The target is the bacterial DNA mismatch repair protein MutS.

Target sequence: MTNPVEIPIDGILDLHTFKPSEVPALVKDYLELCHERGIIQVRIIHGKGKGVLRATVRNILGTHPLVAGYHDAPDSSGWGATIVHLRNPKKPSPQPGVRNTV

Starting binder sequence: MKKKKRKRVAREILEILASAYASKAGLDEATFERILEAQLRRLIEEGFPEVAEQLEANVKDFSENWKAAAIVAMQFLRAVAEEDDD

Here is the predicted structure of the unmutated complex.
Amino acid sequence: MTNPVEIPIDGILDLHTFKPSEVPALVKDYLELCHERGIIQVRIIHGKGKGVLRATVRNILGTHPLVAGYHDAPDSSGWGATIVHLRNPKKPSPQPGVRNTV
Amino acid sequence: MKKKKRKRVAREILEILASAYASKAGLDEATFERILEAQLRRLIEEGFPEVAEQLEANVKDFSENWKAAAIVAMQFLRAVAEEDDD
């Protein structure tokens, strides 16, 4: 309980009370911070309401270069969340040496 | 700080930080960082010492840790703003 409280990036981002306009940049920054710290499984809590936040989050995830995949959190979670799987930061490029031409 | 004032201040700071993120694409990086820094300093001044002590340990190297500090602070402030009065 008294572990060092450094600035903890623990892979959980709770957005359920944020406005949709606030979410895109926040999600992008959080995913990048998680990836930099080797955290490759992220839970984004957006809530169950009308699905606006969920759609906003998934729109960002669908185009983000660090995202390997995403899916709904299991039904037992009950909290309206999306699980995000990021690319492993130490994983070799899928196409080693392919970028040697314009 | 009284619970009611604490919740109000937390909500105010959170709204400023969240608004900065809503506008981030239209702000230059230095302006965005100044907004974050000002609100993190305000956390210290308004009596959130448990968060401020952790943030203060990282403030001298702010450019390296300001995103992490801001995001952690926003999640903390949202929890404070949503507390029941107990």

All structures and changes in binding described here are computed, not measured in the laboratory.

## Design 1: A22L

With A22L in helix 1, the binder is predicted to bind far worse than the starting sequence, which remains the parent sequence (the best so far). Binder Ala22 lies against Ser21 and Glu22 in a target helix, whereas the leucine variant cannot be placed reliably on the target. The two helices probably approach too closely here to admit a large side chain.

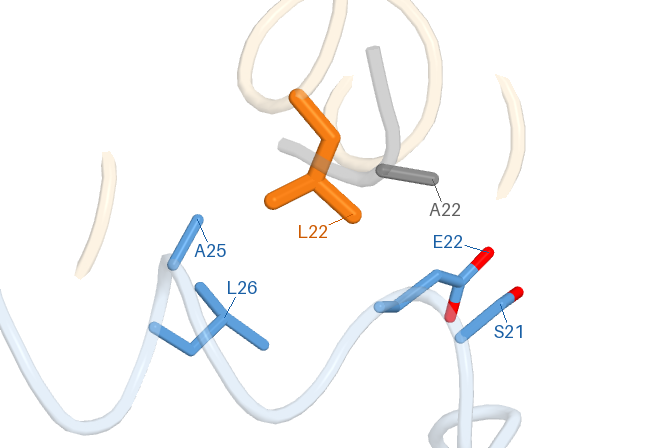
A22L is shown beside target Ser21, Glu22, Ala25 and Leu26, with the old side chain in gray, the new one in orange and target residues in blue. Only one of the repeated predictions is pictured each time, with dashes for its possible hydrogen bonds; a bond that most other predictions lack is treated as absent in the text.

## Design 2: A18I

The A18I design, mutated one turn earlier in helix 1, is predicted to bind worse and is set aside. In the parent sequence, Ala18 touches target Phe18 and Glu22. Isoleucine leaves the binding arrangement uncertain, which suggests that its branched side chain crowds a space suited to a methyl group.

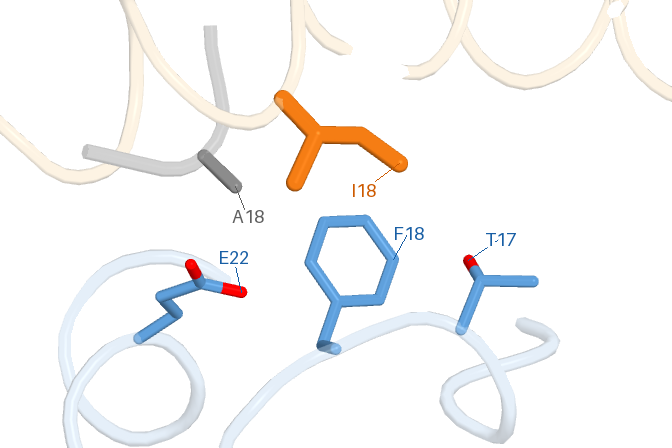
The A18I mutation is drawn with target Thr17, Phe18 and Glu22.

## Design 3: V72I

V72I, in helix 4, leaves predicted binding about the same. Binder Val72 rests on Ile7 and Pro8 in a target loop, while isoleucine meets target Ile9 instead. Elsewhere, binder Phe76 gains contact with target Ile7, and binder Glu82 gains a hydrogen bond to target His16. These additions bring no clear net benefit, and valine stays.

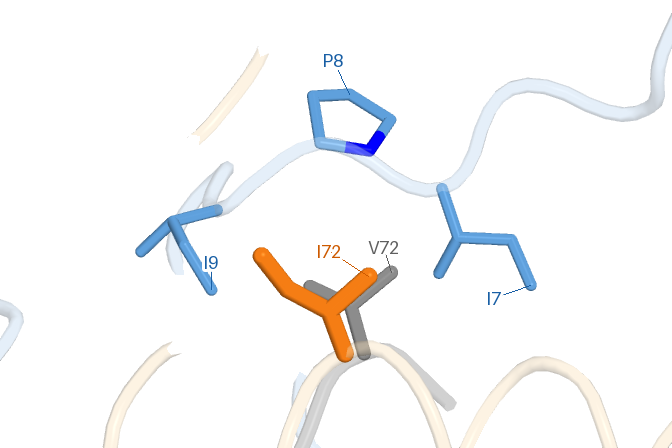
V72I appears alongside target Ile7, Pro8 and Ile9.

## Design 4: Y21F

The helix 1 mutation Y21F gives a design predicted to bind far worse. Binder Tyr21 lies across target Ala25, Leu26 and Asp29 and forms a hydrogen bond with that aspartate. Phenylalanine keeps the ring but lacks the hydroxyl, and no dependable model of the complex results. The bond to target Asp29 is therefore a likely anchor, and tyrosine is retained.

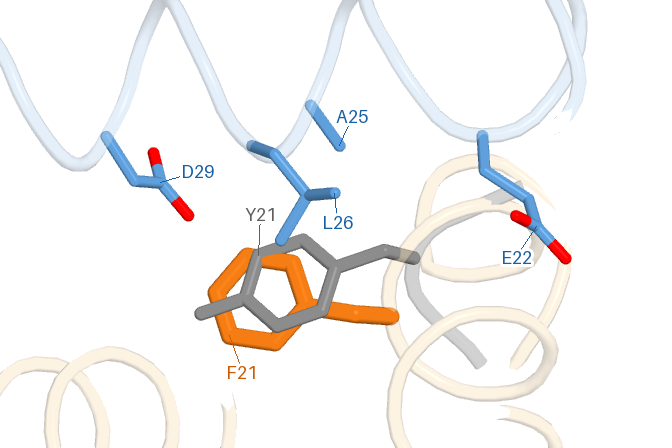
Y21F is shown with target Glu22, Ala25, Leu26 and Asp29.

## Design 5: V72L

A binder carrying V72L is predicted to bind about as well as the parent sequence. Leucine keeps valine's contact with target Ile7 and exchanges target Pro8 for Ile9. This nonpolar stretch of the target appears to accept aliphatic side chains of several shapes from helix 4. The mutation is not carried forward.

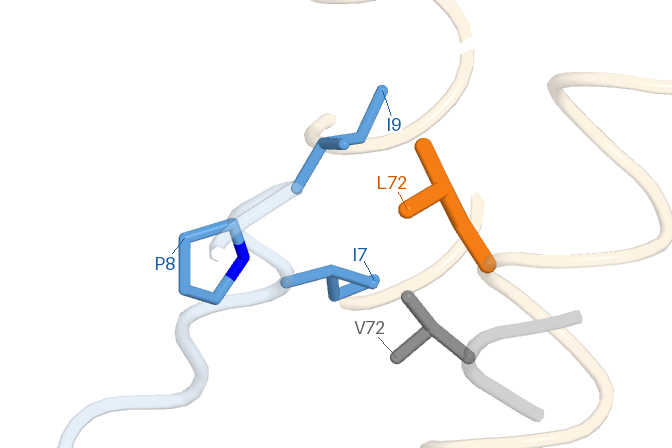
The close-up shows V72L with target Ile7, Pro8 and Ile9.

## Design 6: R78Q

With R78Q in helix 4, the design is predicted to bind far better and becomes the parent sequence. Binder Arg78 contacts target Asp14 and Phe18, forming a salt bridge with the aspartate. Glutamine gives up the salt bridge but still touches both residues, and adds packing and a hydrogen bond with target Thr17. It also hydrogen-bonds to the target backbone at Asp14 and Thr17.

Elsewhere, binder Glu82 gains a hydrogen bond to target His16, while binder Ala22 and Lys24 lose contact with target Ser21 and Ala25, respectively. The improvement plausibly comes from the glutamine amide, which can both donate and accept hydrogen bonds and so complements exposed backbone in a way arginine cannot.

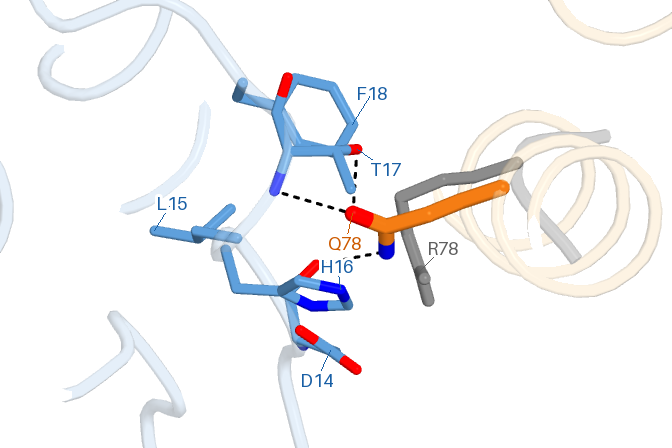
R78Q is drawn with the target segment from Asp14 to Phe18.

## Design 7: A68L

Adding A68L in helix 4 yields a binder predicted to bind far worse than the new parent sequence, so alanine is kept. Binder Ala68 sits against target Ile7 and Leu33, and the leucine variant has no well-defined placement. Although these neighbors are hydrophobic, the space between them seems too small for leucine.

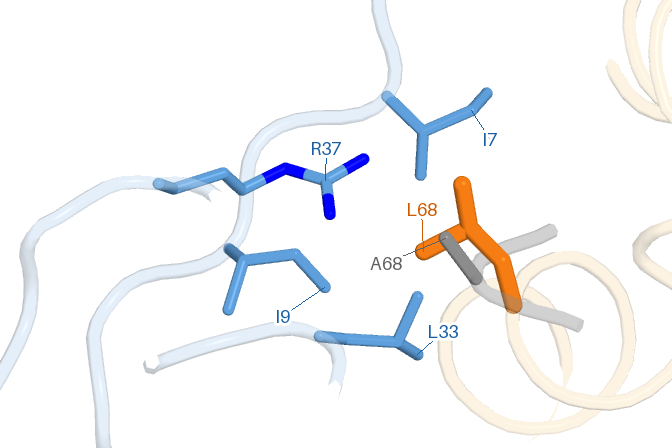
The A68L variant is laid onto the parent sequence's pose, with target Ile7, Ile9, Leu33 and Arg37.

## Design 8: N65H

The N65H design, altered in the loop before helix 4, is predicted to bind far worse and is dropped. Binder Asn65 forms a hydrogen bond with target Arg37, but with histidine the complex cannot be modelled confidently. The bulkier ring may be unable to put an acceptor where the amide does, or it may disturb the loop's shape.

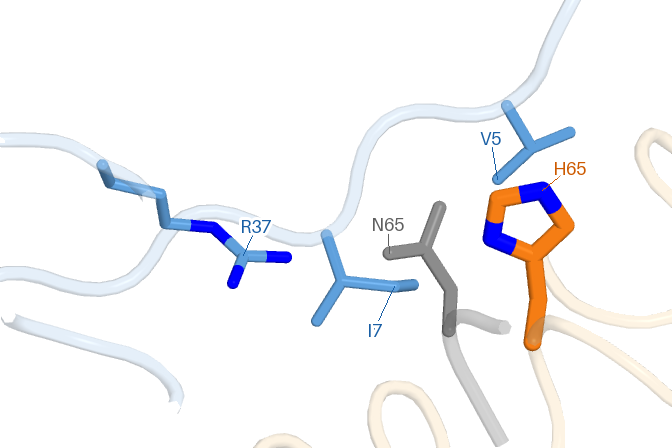
The N65H variant is overlaid on the parent sequence's pose near target Val5, Ile7 and Arg37.

## Design 9: Q78A

Predicted binding is worse with Q78A, and glutamine stays in helix 4. Alanine only grazes target Thr17, losing the hydrogen bonds to target Asp14 and Thr17 along with the packing against Asp14 and Phe18. This suggests that glutamine contributes through its own contacts, beyond simply removing arginine's bulk or charge.

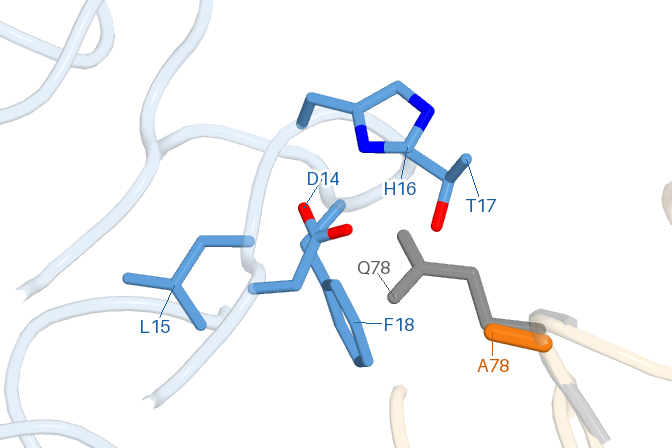
Q78A is shown beside target Asp14, Leu15, His16, Thr17 and Phe18.

## Design 10: Q54I

Q54I, in helix 3, produces a design predicted to bind worse, and the parent sequence stands. Binder Gln54 rests against target Ile7, whereas isoleucine makes only marginal contact with target Val5 and Ile7. The shorter, branched side chain may lack the reach to pack here, even though it matches the nonpolar surface chemically.

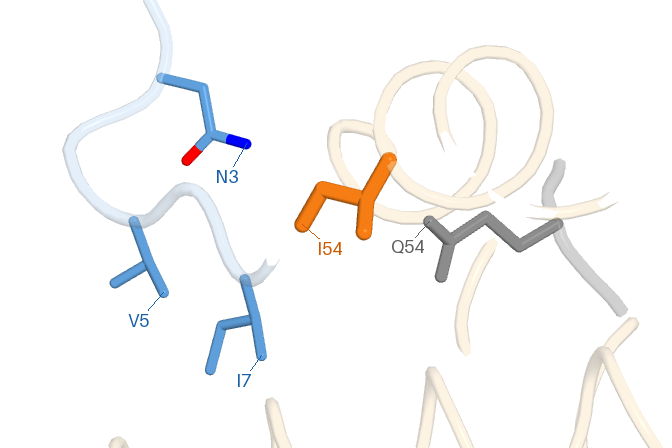
Q54I is drawn with target Asn3, Val5 and Ile7, with the old binder laid onto the new pose.

## Design 11: F62Y

The binder with the loop mutation F62Y is predicted to bind better. Binder Phe62 has no persistent contact with the target. Tyrosine lies against target Ile9 and Arg37 and forms a hydrogen bond to the Ile9 backbone, although binder Asn58 stops packing against target Ile7. The added hydroxyl probably secures the ring at the interface. The parent sequence now carries both R78Q and F62Y.

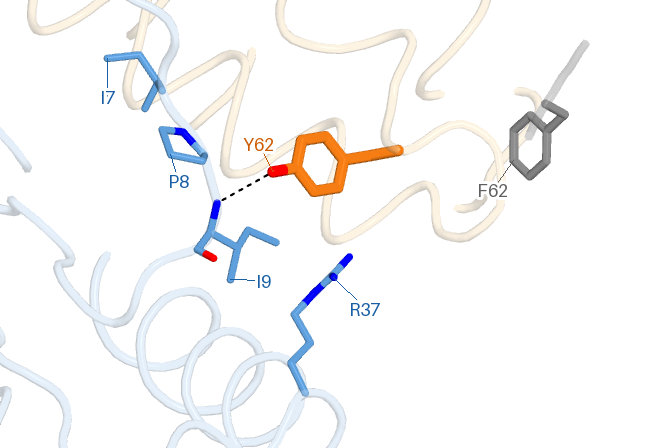
F62Y appears with target Ile7, Pro8, Ile9 and Arg37, with the old binder superimposed on the new pose.

## Design 12: E82H

E82H, near the end of helix 4, makes little difference to predicted binding and is not adopted. Binder Glu82 touches target His16 and Thr17 and hydrogen-bonds to the former. Histidine retains only the Thr17 contact, so the bond to target His16 appears to contribute little.

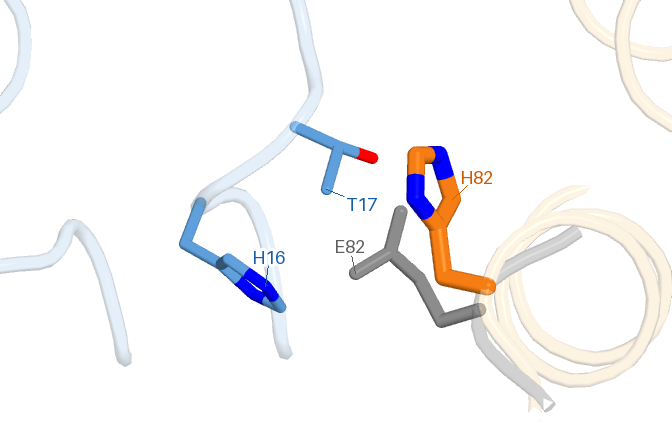
E82H is shown next to target His16 and Thr17.

## Design 13: Q78T

The Q78T design is predicted to bind worse than the parent sequence, which keeps Gln78. Threonine still touches target Asp14 and hydrogen-bonds to target Thr17, but lacks glutamine's bonds to the target backbone and its packing against Thr17 and Phe18. It is probably too short to span this site.

Other contacts also shift. Binder Asn58 meets target Glu6, binder Asp61 comes close to the like charge of that glutamate, and binder Lys67 loses its salt bridge to target Asp29. The electrostatic changes may add to the penalty.

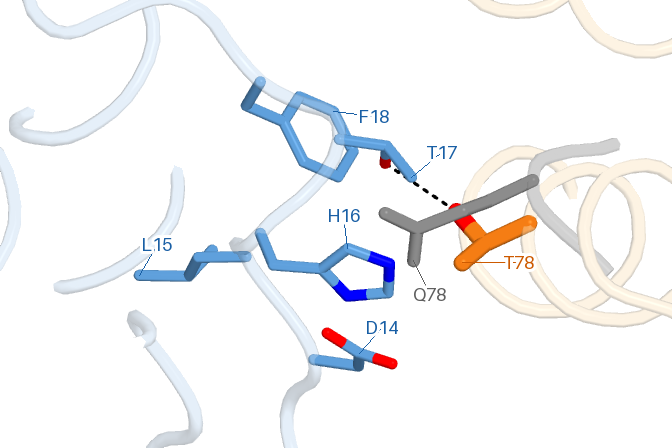
The view shows Q78T with target residues Asp14 through Phe18.

## Design 14: V72A

With V72A, the binder is predicted to bind worse, and valine is retained. In the current parent sequence, Val72 contacts target Ile9. Alanine makes no lasting target contact, and nearby binder Gln75 loses its packing against target Leu13. Together with the neutral isoleucine and leucine results in the starting sequence, this suggests that the position needs enough nonpolar bulk to reach the target loop.

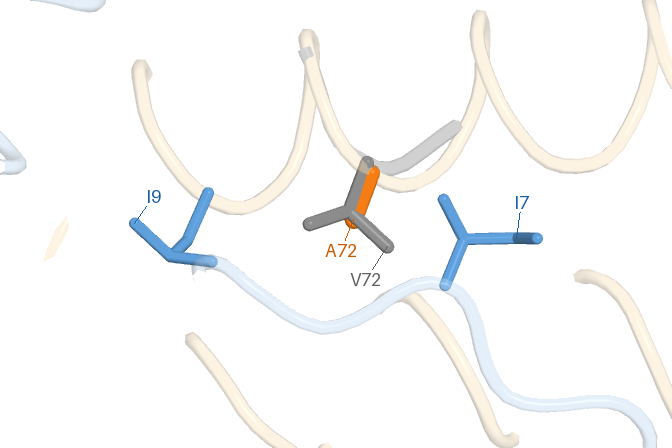
V72A is drawn beside target Ile7 and Ile9.

## Design 15: Y62D

The loop mutation Y62D gives a binder predicted to bind worse, so tyrosine stays. Aspartate forms a salt bridge with target Arg37 but loses the ring's packing against target Ile9 and Arg37 and the bond to the Ile9 backbone.

In helix 4, binder Gln75 loses contact with target Leu13 and trades its bond to the backbone of target Asp14 for one to that of Ile12. Binder Gln78 also loses its bond to the target Thr17 backbone. Charge pairing apparently cannot make up for these losses.

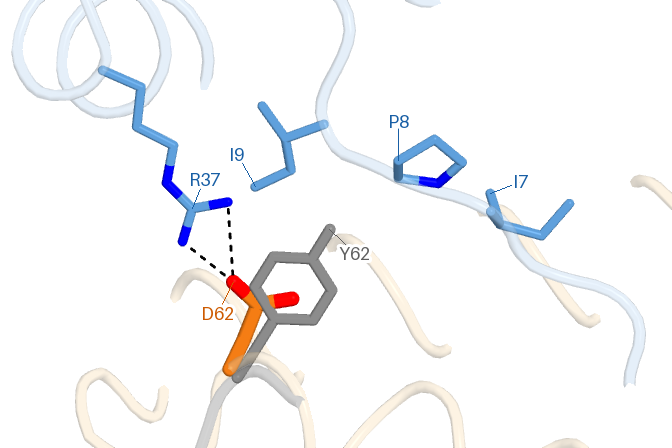
Y62D is shown with target Ile7, Pro8, Ile9 and Arg37.

## Design 16: S63P

Predicted binding is essentially unchanged by S63P, which is not carried forward. Neither serine nor proline makes sustained contact with the target from this binder loop position. Proline restricts the backbone, but the loop seems to accommodate it.

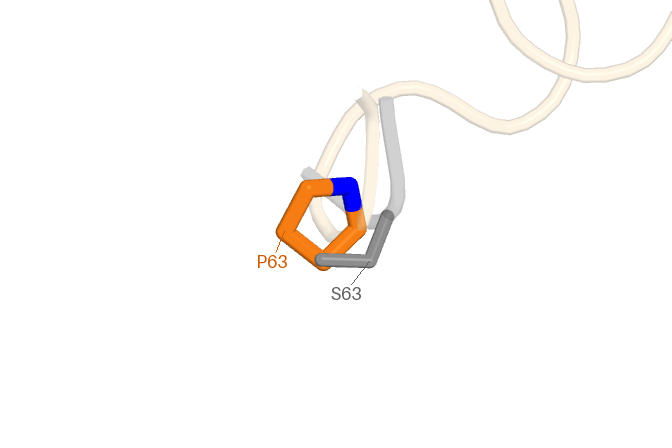
S63P is shown alone, as no target residue is close enough to be drawn.

## Design 17: E82Q

The E82Q design is predicted to bind about as well as the parent sequence, which is kept. Glutamine maintains the contact from helix 4 to target Thr17 but loses glutamate's packing and hydrogen bond with target His16. As with E82H, neither the negative charge nor that bond appears necessary.

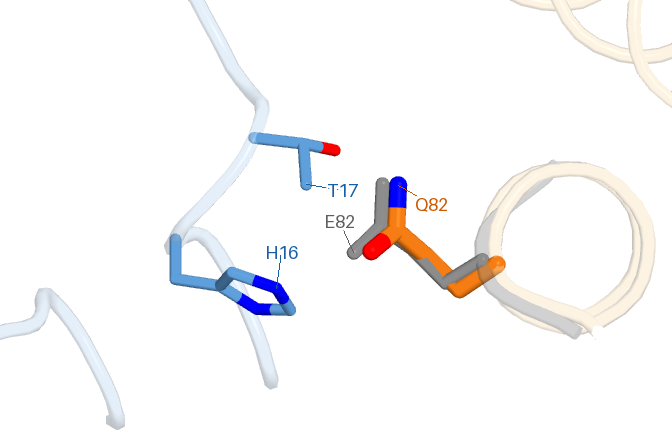
E82Q is drawn with target His16 and Thr17.

## Overall result

The best sequence is that of design 11, which combines R78Q and F62Y. It is predicted to bind far better than the starting sequence, and its interface is modelled with confidence.

Final binder sequence: MKKKKRKRVAREILEILASAYASKAGLDEATFERILEAQLRRLIEEGFPEVAEQLEANVKDYSENWKAAAIVAMQFLQAVAEEDDD

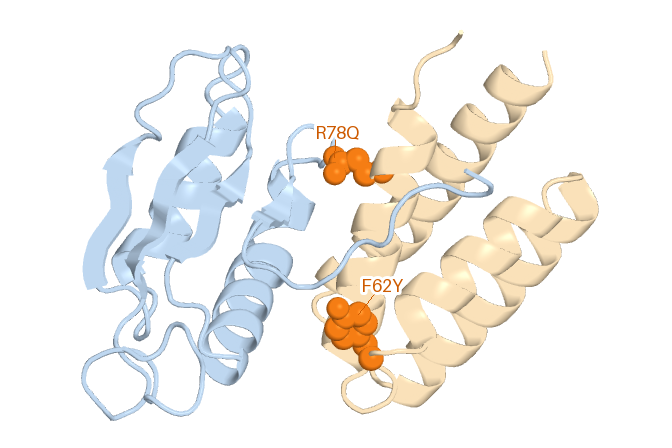
The whole final complex is shown with the target in pale blue, the binder in pale orange and the side chains changed by F62Y and R78Q as orange spheres.

## What the predictions favor

The predictions favor neutral polar side chains that combine hydrogen bonding with packing. Binder Gln78 engages the target backbone at Asp14 and Thr17, and is preferred to arginine, alanine or threonine. Binder Tyr62 reaches the backbone of target Ile9, and binder Tyr21 bonds to target Asp29, with phenylalanine a poorer choice at both positions. Binder Asn65, which bonds to target Arg37, is strongly preferred to histidine.

At the packing positions, size appears to matter more than added hydrophobicity. Alanine is favored at binder positions 18, 22 and 68, and glutamine over isoleucine at 54. Position 72 accepts valine, isoleucine or leucine against the target loop from Ile7 to Ile9. Binder Leu14, Ile71 and Met74 cover the target surface around Phe18, Leu26 and Tyr30 in the final model, though their importance is untested. Binder positions 63 and 82 tolerate the mutations tried.

The changes to avoid, according to the predictions, are putting bulky side chains in place of the close-fitting alanines, shrinking position 72, removing either interface tyrosine's hydroxyl, and trading the backbone hydrogen bonds made from positions 62 and 78 for salt bridges.